# Reading a Nanobody Interface, One Candidate at a Time

The target is the LtfC/p132/Gp6 beta-sandwich domain-containing protein, and the sequence used here may be one domain of it. The binder is a nanobody of 125 residues. Both chains are numbered sequentially from their first residue, not by an antibody scheme.

Target sequence: MTSPLIGGYDPDLRITLSVRQDFILLLRLKADDDGTAPNIHDIFPAGTTIDLRFYPDMAAVRAGTEIDGTAIQPTITDDGVFIRIESPIADKIPAKAEARLTVTYPSSYPNGDNLPWAKCRVARDD

Starting design: QVQLQESGGGLVQAGGSLRLSCAASGRTLSDYSVGWFRQAPGKEREFVATIESDDGSTYYTDSVKGRFTISRDNAKNTVYLQMNSLKPDDTAVYYCAAFRIIRSSPTVRDIDFYWGQGTQVTVSS

Predicted starting complex, target first:
């Protein structure tokens, strides 16, 4: 069985970067068959943050060693999650970098609950 | 479409155990990440646990680590939450959630997210 959902490689997340171009990706809440979309604040309660982190390879992922200056905090909106990577940051991220979209829920413990939500390997078309 | 139905909630004394079930219909859960959230009266819904669809890795909110175990039975299209050493602070409605990301366009992805209807857990002191 292969499913590219939470924690697995998700080919549908796909981040493709180009030199001197901003990258924009909207993760949009989809309405179900009856036209009702879930409430984003039930999914991401107050105090929740989302981070997009980039690592040069899997060894760096395991060590927690991000590519310097490339961390992004996407915006939680009523309609979903909005990701913007401005071109000076995007230009630092090489092809085949490991991308991790992680959610940190508030917790009674000091570190919060840092959970992988999606992952992919960065592509470049330049 | 996915329909999720939770069961197994109830009243239990502190220190006790319950096992919640989340049975799915419409589609197999194997394509979805599945999680448990809970909501106490007057509070926002909070994350409890998830299980990844691809390798079965599990993640828990800190307050339940070591006490709760999430598991998946693909043959029954069901995800479970085993809750041990229950505390009054665990009192809440527990919701199952299933979600995945679907590509829509080069700049848009859809979050395909479903909630169950919830099951009440009440832990008395």
């Amino acid at each position: 069985m292969t499913s590219p959902l939470i924690g697995g490689y998700d080919p549908d997340l796909r981040i493709t970067l180009s030199v001197r171009q901003d990258f924009i990706l909207l993760l949009r809440l989809k309405a179900d068959d009856d036209g009702t979309a879930p409430n984003i604040h039930d999914i991401f309660p107050a105090g929740t943050t989302i981070d997009l982190r980039f690592y040069p390879d899997m060894a760096a992922v395991r060590a927690g060693t991000e590519i310097d200056g490339t961390a992004i905090q996407p915006t939680i909106t009523d309609d979903g999650v909005f990701i913007r990577i401005e071109s000076p940051i995007a230009d630092k991220i090489p092809a085949k970098a490991e991308a991790r979209l992680t959610v940190t829920y508030p917790s009674s413990y000091p570190n919060g609950d840092n959970l992988p939500w999606a992952k992919c390997r960065v592509a470049r078309d330049d | 479409q996915v329909q999720l139905q939770e069961s197994g909630g109830g009243l239990v004394q502190a220190g006790g155990s319950l096992r919640l079930s989340c049975a799915a219909s419409g589609r197999t859960l194997s394509d979805y990440s599945v999680g448990w959230f809970r909501q106490a009266p007057g509070k926002e819904r909070e994350f409890v646990a998830t299980i990844e669809s691809d390798d079965g890795s599990t993640y828990y909110t800190d307050s339940v680590k070591g006490r709760f175990t999430i598991s998946r039975d693909n043959a029954k299209n069901t995800v479970y939450l085993q809750m041990n050493s229950l505390k009054p602070d665990d009192t809440a409605v527990y919701y199952c959630a299933a979600f995945r990301i679907i590509r829509s366009s080069p700049t848009v992805r859809d979050i395909d997210f479903y909630w169950g209807q919830g099951t009440q857990v009440t832990v008395s002191s």

Every structure and every binding outcome below is a computer prediction; nothing has been measured in a laboratory.

In the starting model, the binder's long third loop (CDR3) lies along a target strand. Binder residues Thr107, Arg109 and Ile111 pair through their backbones with target residues Leu26, Arg28 and Lys30, as neighboring strands do in a sheet. Between them, binder Asp110 forms a salt bridge with target Arg28. Nearby, binder Phe99 and Ile111 pack on target Trp117, and binder Phe113 rests on target Pro38 and Ile43. At the edges, the second loop (CDR2) places Tyr59 on target Leu115 and Pro116, while framework residue Arg45 pairs with target Asp42.

Each candidate adds mutations to the running best, which at the outset is the starting design. A candidate replaces the running best only if it is predicted to bind better.

## 1. D110N + Y114F

Our model estimates that D110N + Y114F diminishes binding, so the starting design remains the running best. Both positions are in CDR3. Asp110 forms a salt bridge with target Arg28 and packs on target Lys30; Asn110 keeps the packing but has only a hydrogen bond to Arg28. Tyr114 has a marginal contact with target Asp32, and Phe114 has none that lasts. The likely cost is the lost negative charge beside two positive target residues, though the pair is tested together.

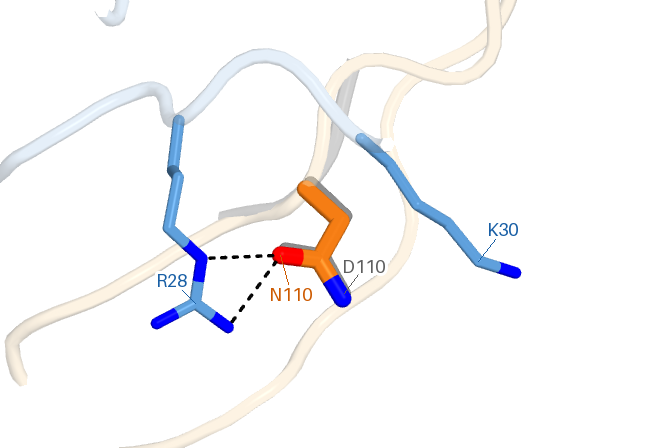
Close-up of D110N near target Arg28 and Lys30, with the old side chain in gray, the new one in orange and the target's residues in blue. These views use one predicted model apiece and draw its polar contacts as dashes; the text counts only contacts that most of the models share.

## 2. E52D + R109Y

E52D + R109Y and predicted binding to the target: the direction is upward, and this candidate becomes the running best. In CDR2, Glu52 packs on target Gly7, a contact the shorter Asp52 does not hold. In CDR3, Arg109 lies over target Leu13, Leu25 and Leu27 while its side chain hydrogen-bonds to the backbone of Asp12, Leu13 and Arg14. Tyr109 keeps the leucine packing, the strand pairing and the bond to the Arg14 backbone. An aromatic ring probably suits this greasy surface better than a charged chain, but the contacts cannot divide the gain between the two mutations.

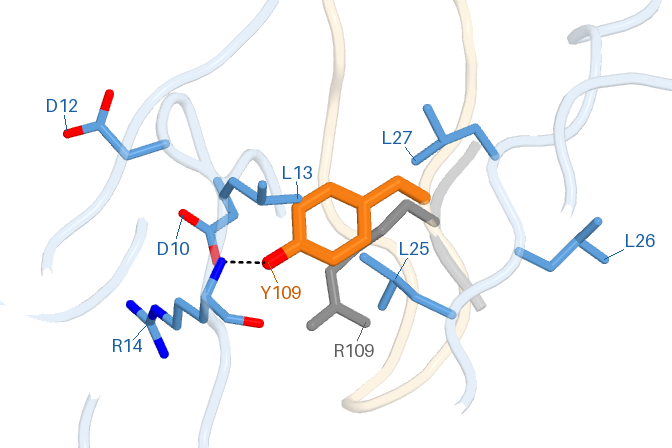
Close-up of R109Y beside target Leu13, Arg14, Leu25 and Leu27.

## 3. I101R + I111V

With the running best as the baseline, I101R + I111V is predicted to lower affinity for the target, and it is not carried forward. Ile101 packs on target Trp117. Arg101 instead makes hydrogen bonds, through its backbone to target Asp10 and through its side chain to the backbone of Pro11 and Trp117. Val111 keeps its strand pairing and its packing on Leu27, Arg28 and Leu29, but loses Trp117. Elsewhere, the salt bridge between binder Arg45 and target Asp42 disappears. The new hydrogen bonds apparently do not make up for the reduced greasy contact with Trp117.

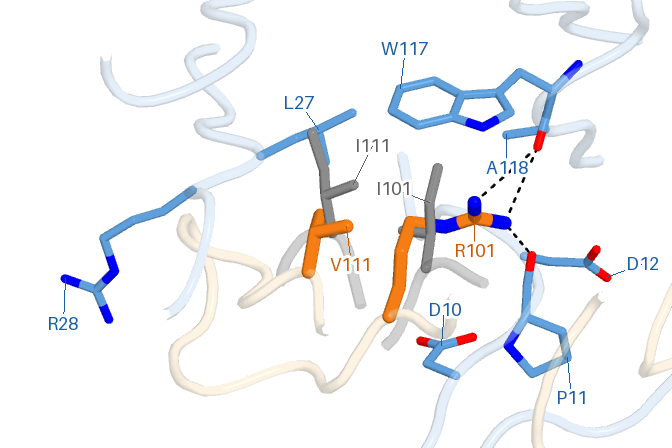
Close-up of I101R and I111V near target Asp10, Pro11, Leu27, Arg28 and Trp117.

## 4. Y59F + R103H

Once Y59F + R103H is introduced, the predicted interaction between binder and target persists about unaltered, and the running best stays. In CDR2, Phe59 packs on target Leu115 and Pro116 just as Tyr59 does, so the tyrosine's hydroxyl is probably not essential there. In CDR3, Arg103 packs on target Arg14 despite their like charges, while His103 scarcely reaches it.

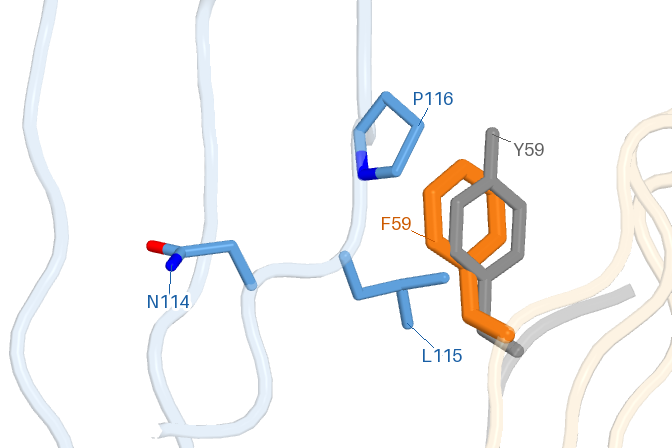
Close-up of Y59F beside target Asn114, Leu115 and Pro116.

## 5. V108I + I111T + F113K

It is binding to the target that is assessed for the V108I + I111T + F113K variant; it is predicted to bind far less strongly than the running best, which stays in place. All three positions are in CDR3. In the running best, Val108 packs on target Leu26 and Arg28, Ile111 on Leu27, Arg28, Leu29 and Trp117, and Phe113 on Pro38, Ile43 and Trp117. The model cannot place the mutated residues reliably, so there are no new contacts to compare. Putting a polar threonine and a charged lysine where greasy side chains sit is a plausible cause.

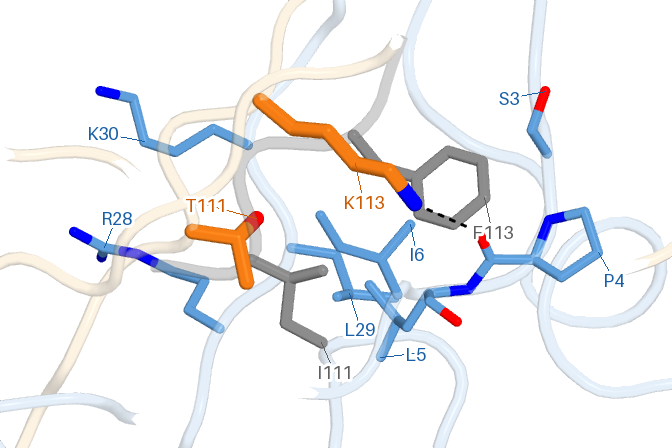
Close-up of I111T and F113K, drawn with target Leu5, Ile6, Arg28, Leu29 and Lys30.

## 6. I101F + I111M

Mutant I101F + I111M; predicted target binding is about preserved, and the running best does not change. Phe101 keeps the contact with target Trp117 and adds Leu27. Met111 holds all the packing of Ile111 and adds target Phe44, though its backbone now pairs only with Arg28 and no longer with Lys30. Both replacements are still greasy, which may be why the surface tolerates them.

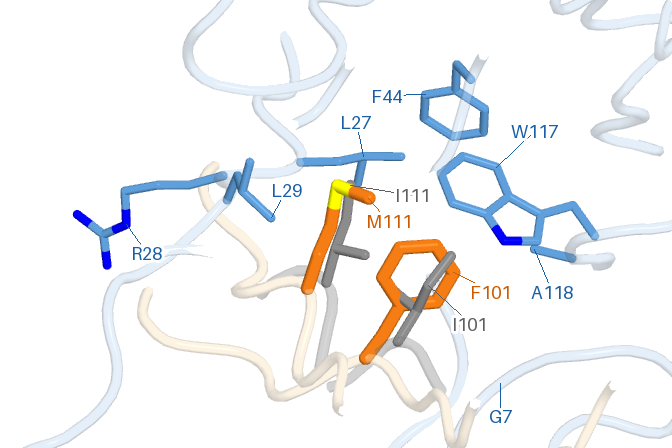
Close-up of I101F and I111M near target Leu27, Leu29, Phe44 and Trp117.

## 7. Y109G + F113M

Our model estimates that Y109G + F113M strongly diminishes binding; the running best is kept. Gly109 still pairs through its backbone with target Leu26 and Arg28, but the packing on Leu13, Leu25 and Leu27 goes, as does the hydrogen bond to the Arg14 backbone. Met113 retains target Ile43 and gives up Pro38 and Trp117. Binder Arg45 also loses its contacts with target Asp42. Strand pairing alone seems unable to replace the missing side-chain surface, though the share due to each mutation is unknown.

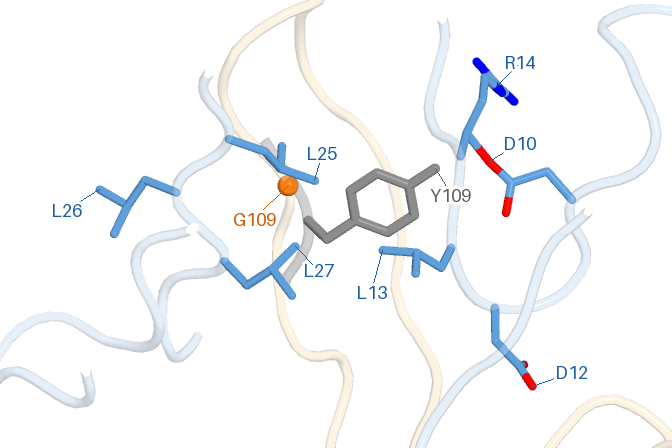
Close-up of Y109G beside target Leu13, Arg14, Leu25 and Leu27.

## 8. P106A + D110R

P106A + D110R and predicted binding to the target: the direction is downward, and the running best stays. Residue 106 only grazes target Leu25, whether proline or alanine. Asp110 has a salt bridge with target Arg28, whereas Arg110 makes only slight contact with Arg28 and Lys30. Like charges probably repel here, a reading that fits the predicted loss with D110N.

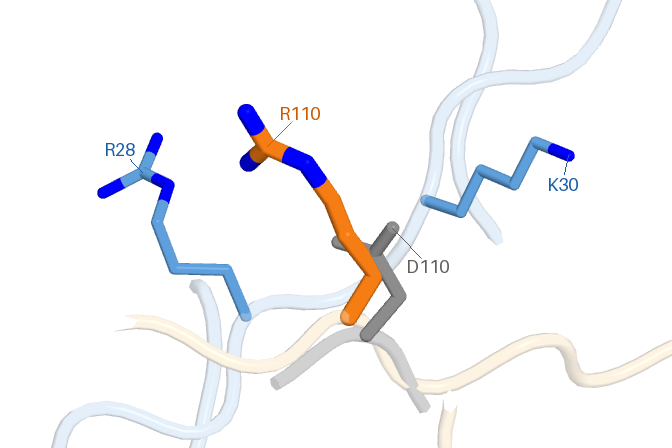
Close-up of D110R near target Arg28 and Lys30.

## 9. F99W + D112E

With the running best as the baseline, F99W + D112E is predicted to raise affinity for the target, and it becomes the new running best. Both positions are in CDR3. Trp99 packs on target Trp117, as Phe99 does. Glu112 keeps the salt bridge of Asp112 with target Lys30, without the accompanying packing. Binder Ser104 gains a hydrogen bond to target Arg28. These changes are small and do not fully explain the gain; the larger aromatic surface of tryptophan may help.

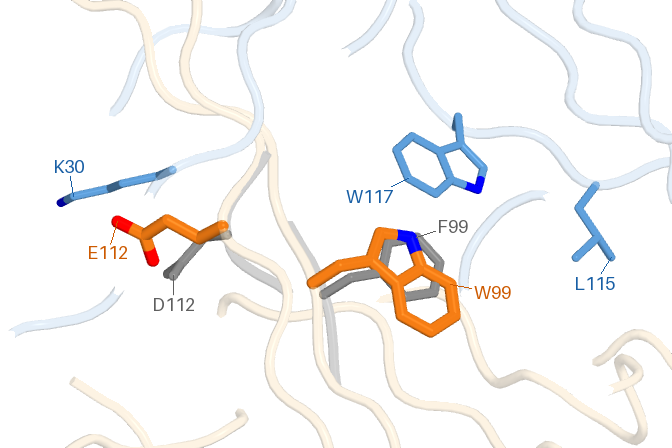
Close-up of F99W and D112E near target Lys30, Leu115 and Trp117.

## 10. T50S + Y59I + Y109W

Once T50S + Y59I + Y109W is introduced, the predicted interaction between binder and target strengthens, and the candidate becomes the running best. In CDR2, Ser50 barely meets target Leu115, on which Thr50 packs, and Ile59 trades target Pro116 for Asn114 while keeping Leu115. In CDR3, Trp109 gives up the hydrogen bond to the Arg14 backbone but covers Leu13, Ile15, Leu25, Leu27 and Cys120, with strand pairing intact. Elsewhere, binder Asp52 gains a hydrogen bond to target Tyr9. The wider greasy coverage by Trp109 is a likely contributor, but the three mutations arrive together.

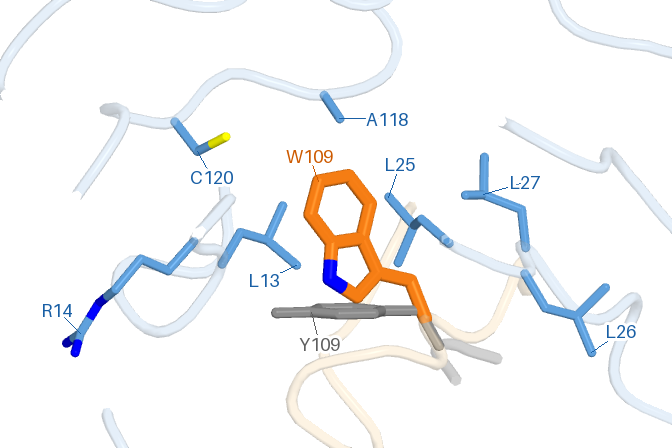
Close-up of Y109W beside target Leu13, Leu25, Leu27 and Cys120.

## 11. D54G + W99L + D110E

It is binding to the target that is assessed for the D54G + W99L + D110E variant; it is predicted to bind far less strongly than the running best, which remains. Asp54, in CDR2, pairs through its backbone with target Gly7, packs on Gly7 and Tyr9, and forms a salt bridge with Lys119. Gly54 merely brushes target Gly8. Leu99 still packs on Trp117, and Glu110 still has its salt bridge with Arg28. The whole binder also shifts in the model, which blurs the comparison, but losing the charge opposite Lys119 probably hurts.

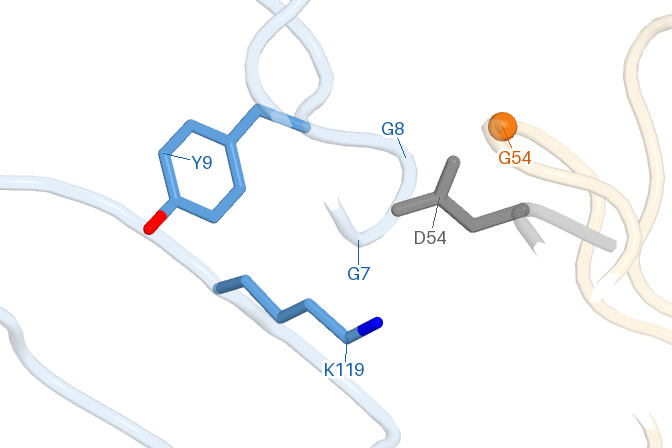
Close-up of D54G near target Gly7, Gly8, Tyr9 and Lys119.

## 12. I59N + I102N + I111Y

Mutant I59N + I102N + I111Y; predicted target binding is greatly diminished, and the running best is unchanged. Asn59 packs on target Leu115 and Pro116 in place of Asn114 and Leu115. Ile102 rests on target Leu5 and Asp10, while Asn102 hardly contacts Asp10 and Leu13. Tyr111 keeps its strand pairing and gains Phe44 and Trp117, including a hydrogen bond to the latter. Binder Asp52 and Asp55 even form new salt bridges with target Lys119. The contact list therefore does not account for so large a loss, although two greasy residues turning polar may contribute.

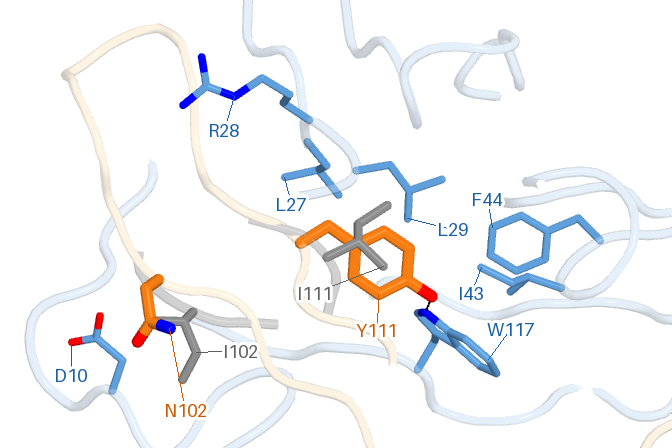
Close-up of I102N and I111Y near target Asp10, Leu27, Leu29, Phe44 and Trp117.

## 13. D52N + F113Y

Our model estimates that D52N + F113Y diminishes binding, and the running best stays. Asp52 hydrogen-bonds to target Tyr9; Asn52 loses that link and only skims Pro116. Tyr113 packs on target Ile43 and Trp117, exactly as Phe113 does. The broken link to Tyr9 is the visible difference, but the tyrosine's added polar group could also matter.

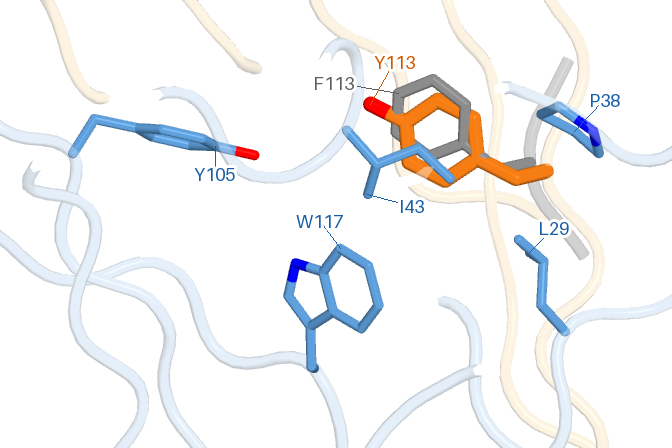
Close-up of F113Y beside target Pro38, Ile43 and Trp117.

## 14. D31N + I111M

D31N + I111M and predicted binding to the target: there is no clear direction, and the running best is retained. In the first loop (CDR1), Asn31 packs on target Leu5 as Asp31 does. Met111 keeps its pairing with Arg28 and Lys30 and its packing on Leu29, exchanging Leu27 and Arg28 for Phe44 and Trp117. One greasy surface replaces another, which probably explains the balance.

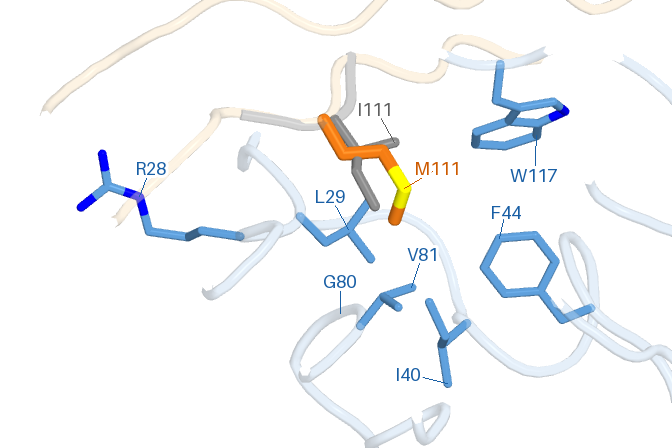
Close-up of I111M near target Arg28, Leu29, Phe44 and Trp117.

## 15. I59Y + W109Y

With the running best as the baseline, I59Y + W109Y is predicted to lower affinity for the target, and it is set aside. Tyr59 returns to target Leu115 and Pro116. Tyr109 recovers the hydrogen bond to the Arg14 backbone but loses Ile15 and Cys120. This candidate restores two of the three residues changed in candidate 10 and leaves Ser50 in place. The earlier predicted gain therefore depends on position 59, position 109 or both, and the smaller ring at 109 is a likely part of the loss.

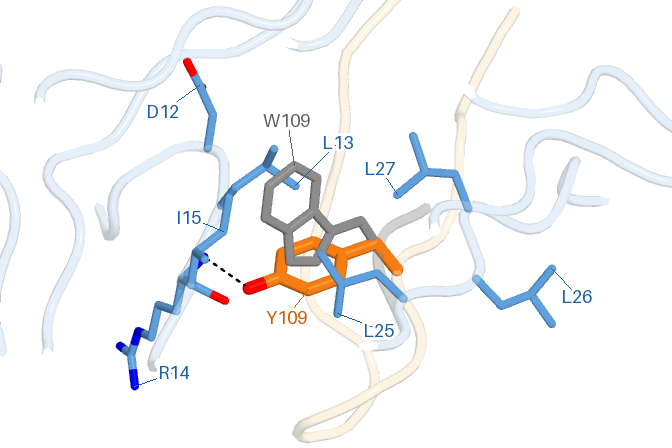
Close-up of W109Y beside target Leu13, Arg14, Ile15, Leu25 and Leu27.

## 16. I59M + Y114F

Once I59M + Y114F is introduced, the predicted interaction between binder and target persists about unaltered, so the running best stays. Met59 leaves target Asn114 and Leu115 and packs on Ser108, Tyr109 and Pro110. Residue 114 has no steady target contact in either form. A flexible greasy side chain at 59 apparently finds an equivalent place to rest.

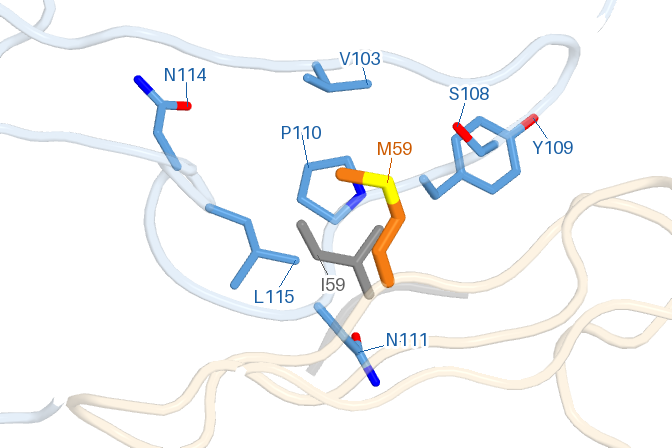
Close-up of I59M near target Ser108, Tyr109, Pro110, Asn114 and Leu115.

## 17. S50W + I111L

It is binding to the target that is assessed for the S50W + I111L variant; it is predicted to bind about as strongly as the running best, which is kept. Trp50 packs on target Leu115 and Trp117, where Ser50 has almost no contact. Leu111 keeps its strand pairing and its hold on Leu27 and Leu29, exchanging Arg28 for Trp117. Meanwhile, binder Trp109 loses target Leu27 and gains Ala118. The extra surface at position 50 brings no clear predicted benefit, and the contacts do not settle why.

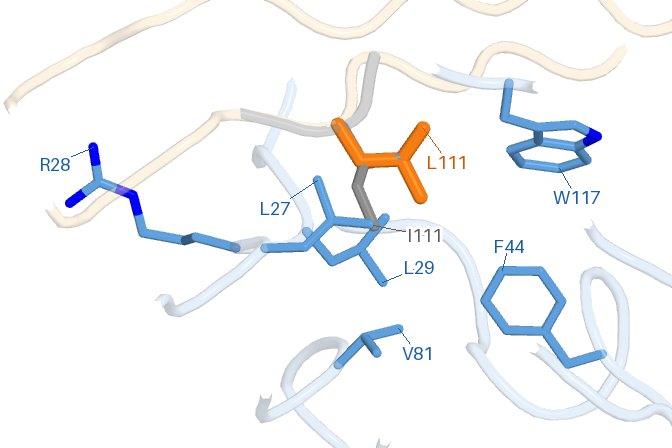
Close-up of I111L near target Leu27, Arg28, Leu29 and Trp117.

## 18. I111Y + F113L

Mutant I111Y + F113L; predicted target binding is greatly diminished, and the running best stands. Tyr111 keeps its strand pairing and packs on target Leu27, Leu29, Ile43 and Trp117. Leu113 gives up Ile43 and Trp117 for Pro38 alone. The binder shifts, and contacts at its edges vanish, including Phe37 with target Tyr105. A bulky ring at 111 beside a smaller side chain at 113 may disturb the fit, though neither is tested alone.

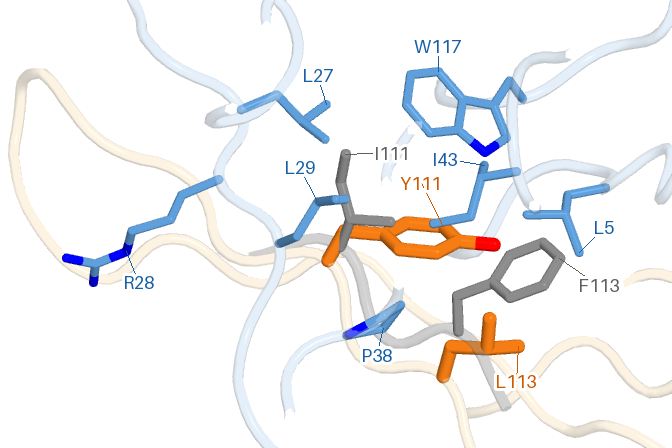
Close-up of I111Y and F113L near target Leu27, Leu29, Pro38, Ile43 and Trp117.

## The best design

The overall best is the running best set by candidate 10. It differs from the starting design by T50S + E52D + Y59I + F99W + R109W + D112E, and it is predicted to bind far better than that design.

Final design: QVQLQESGGGLVQAGGSLRLSCAASGRTLSDYSVGWFRQAPGKEREFVASIDSDDGSTIYTDSVKGRFTISRDNAKNTVYLQMNSLKPDDTAVYYCAAWRIIRSSPTVWDIEFYWGQGTQVTVSS

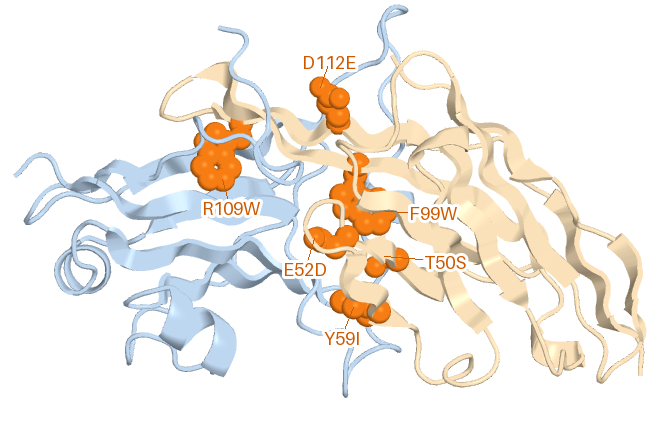
The whole final complex, with the target in pale blue, the binder in pale orange and the side chains that differ from the start as orange spheres.

## What this target wants from a binder

The predictions favor a CDR3 strand that pairs with target Leu26, Arg28 and Lys30 and carries greasy side chains at the right points. Position 109 matters most clearly: over target Leu13, Leu25 and Leu27, tryptophan is favored over tyrosine, tyrosine over arginine, and glycine fares very poorly, although other mutations accompany every comparison.

Position 111 wants a mid-sized greasy side chain. Isoleucine, leucine and methionine look interchangeable, while candidates with threonine or tyrosine fall far behind. At 113, phenylalanine is the safe choice, since every candidate that replaces it is predicted to do worse, always with another mutation present. An aromatic residue at 99, facing target Trp117, also looks favorable.

Charge should oppose the target's. Aspartate at 110 suits target Arg28, and both asparagine and arginine there accompany predicted losses. An acidic residue at 112 can pair with Lys30, and Asp54 with Lys119. Asp52 appears useful through target Tyr9.

Position 59 is more forgiving: tyrosine and phenylalanine perform alike in one background, isoleucine and methionine in another. Asparagine appears there only in a candidate that fails badly in the model, so its own effect is unclear.

The things to avoid are positive charge beside Arg28 and Lys30, polar or charged replacements on the greasy CDR3 face, and the assumption that more contacts mean better binding. Candidates 12 and 17 both gain contacts without any predicted improvement.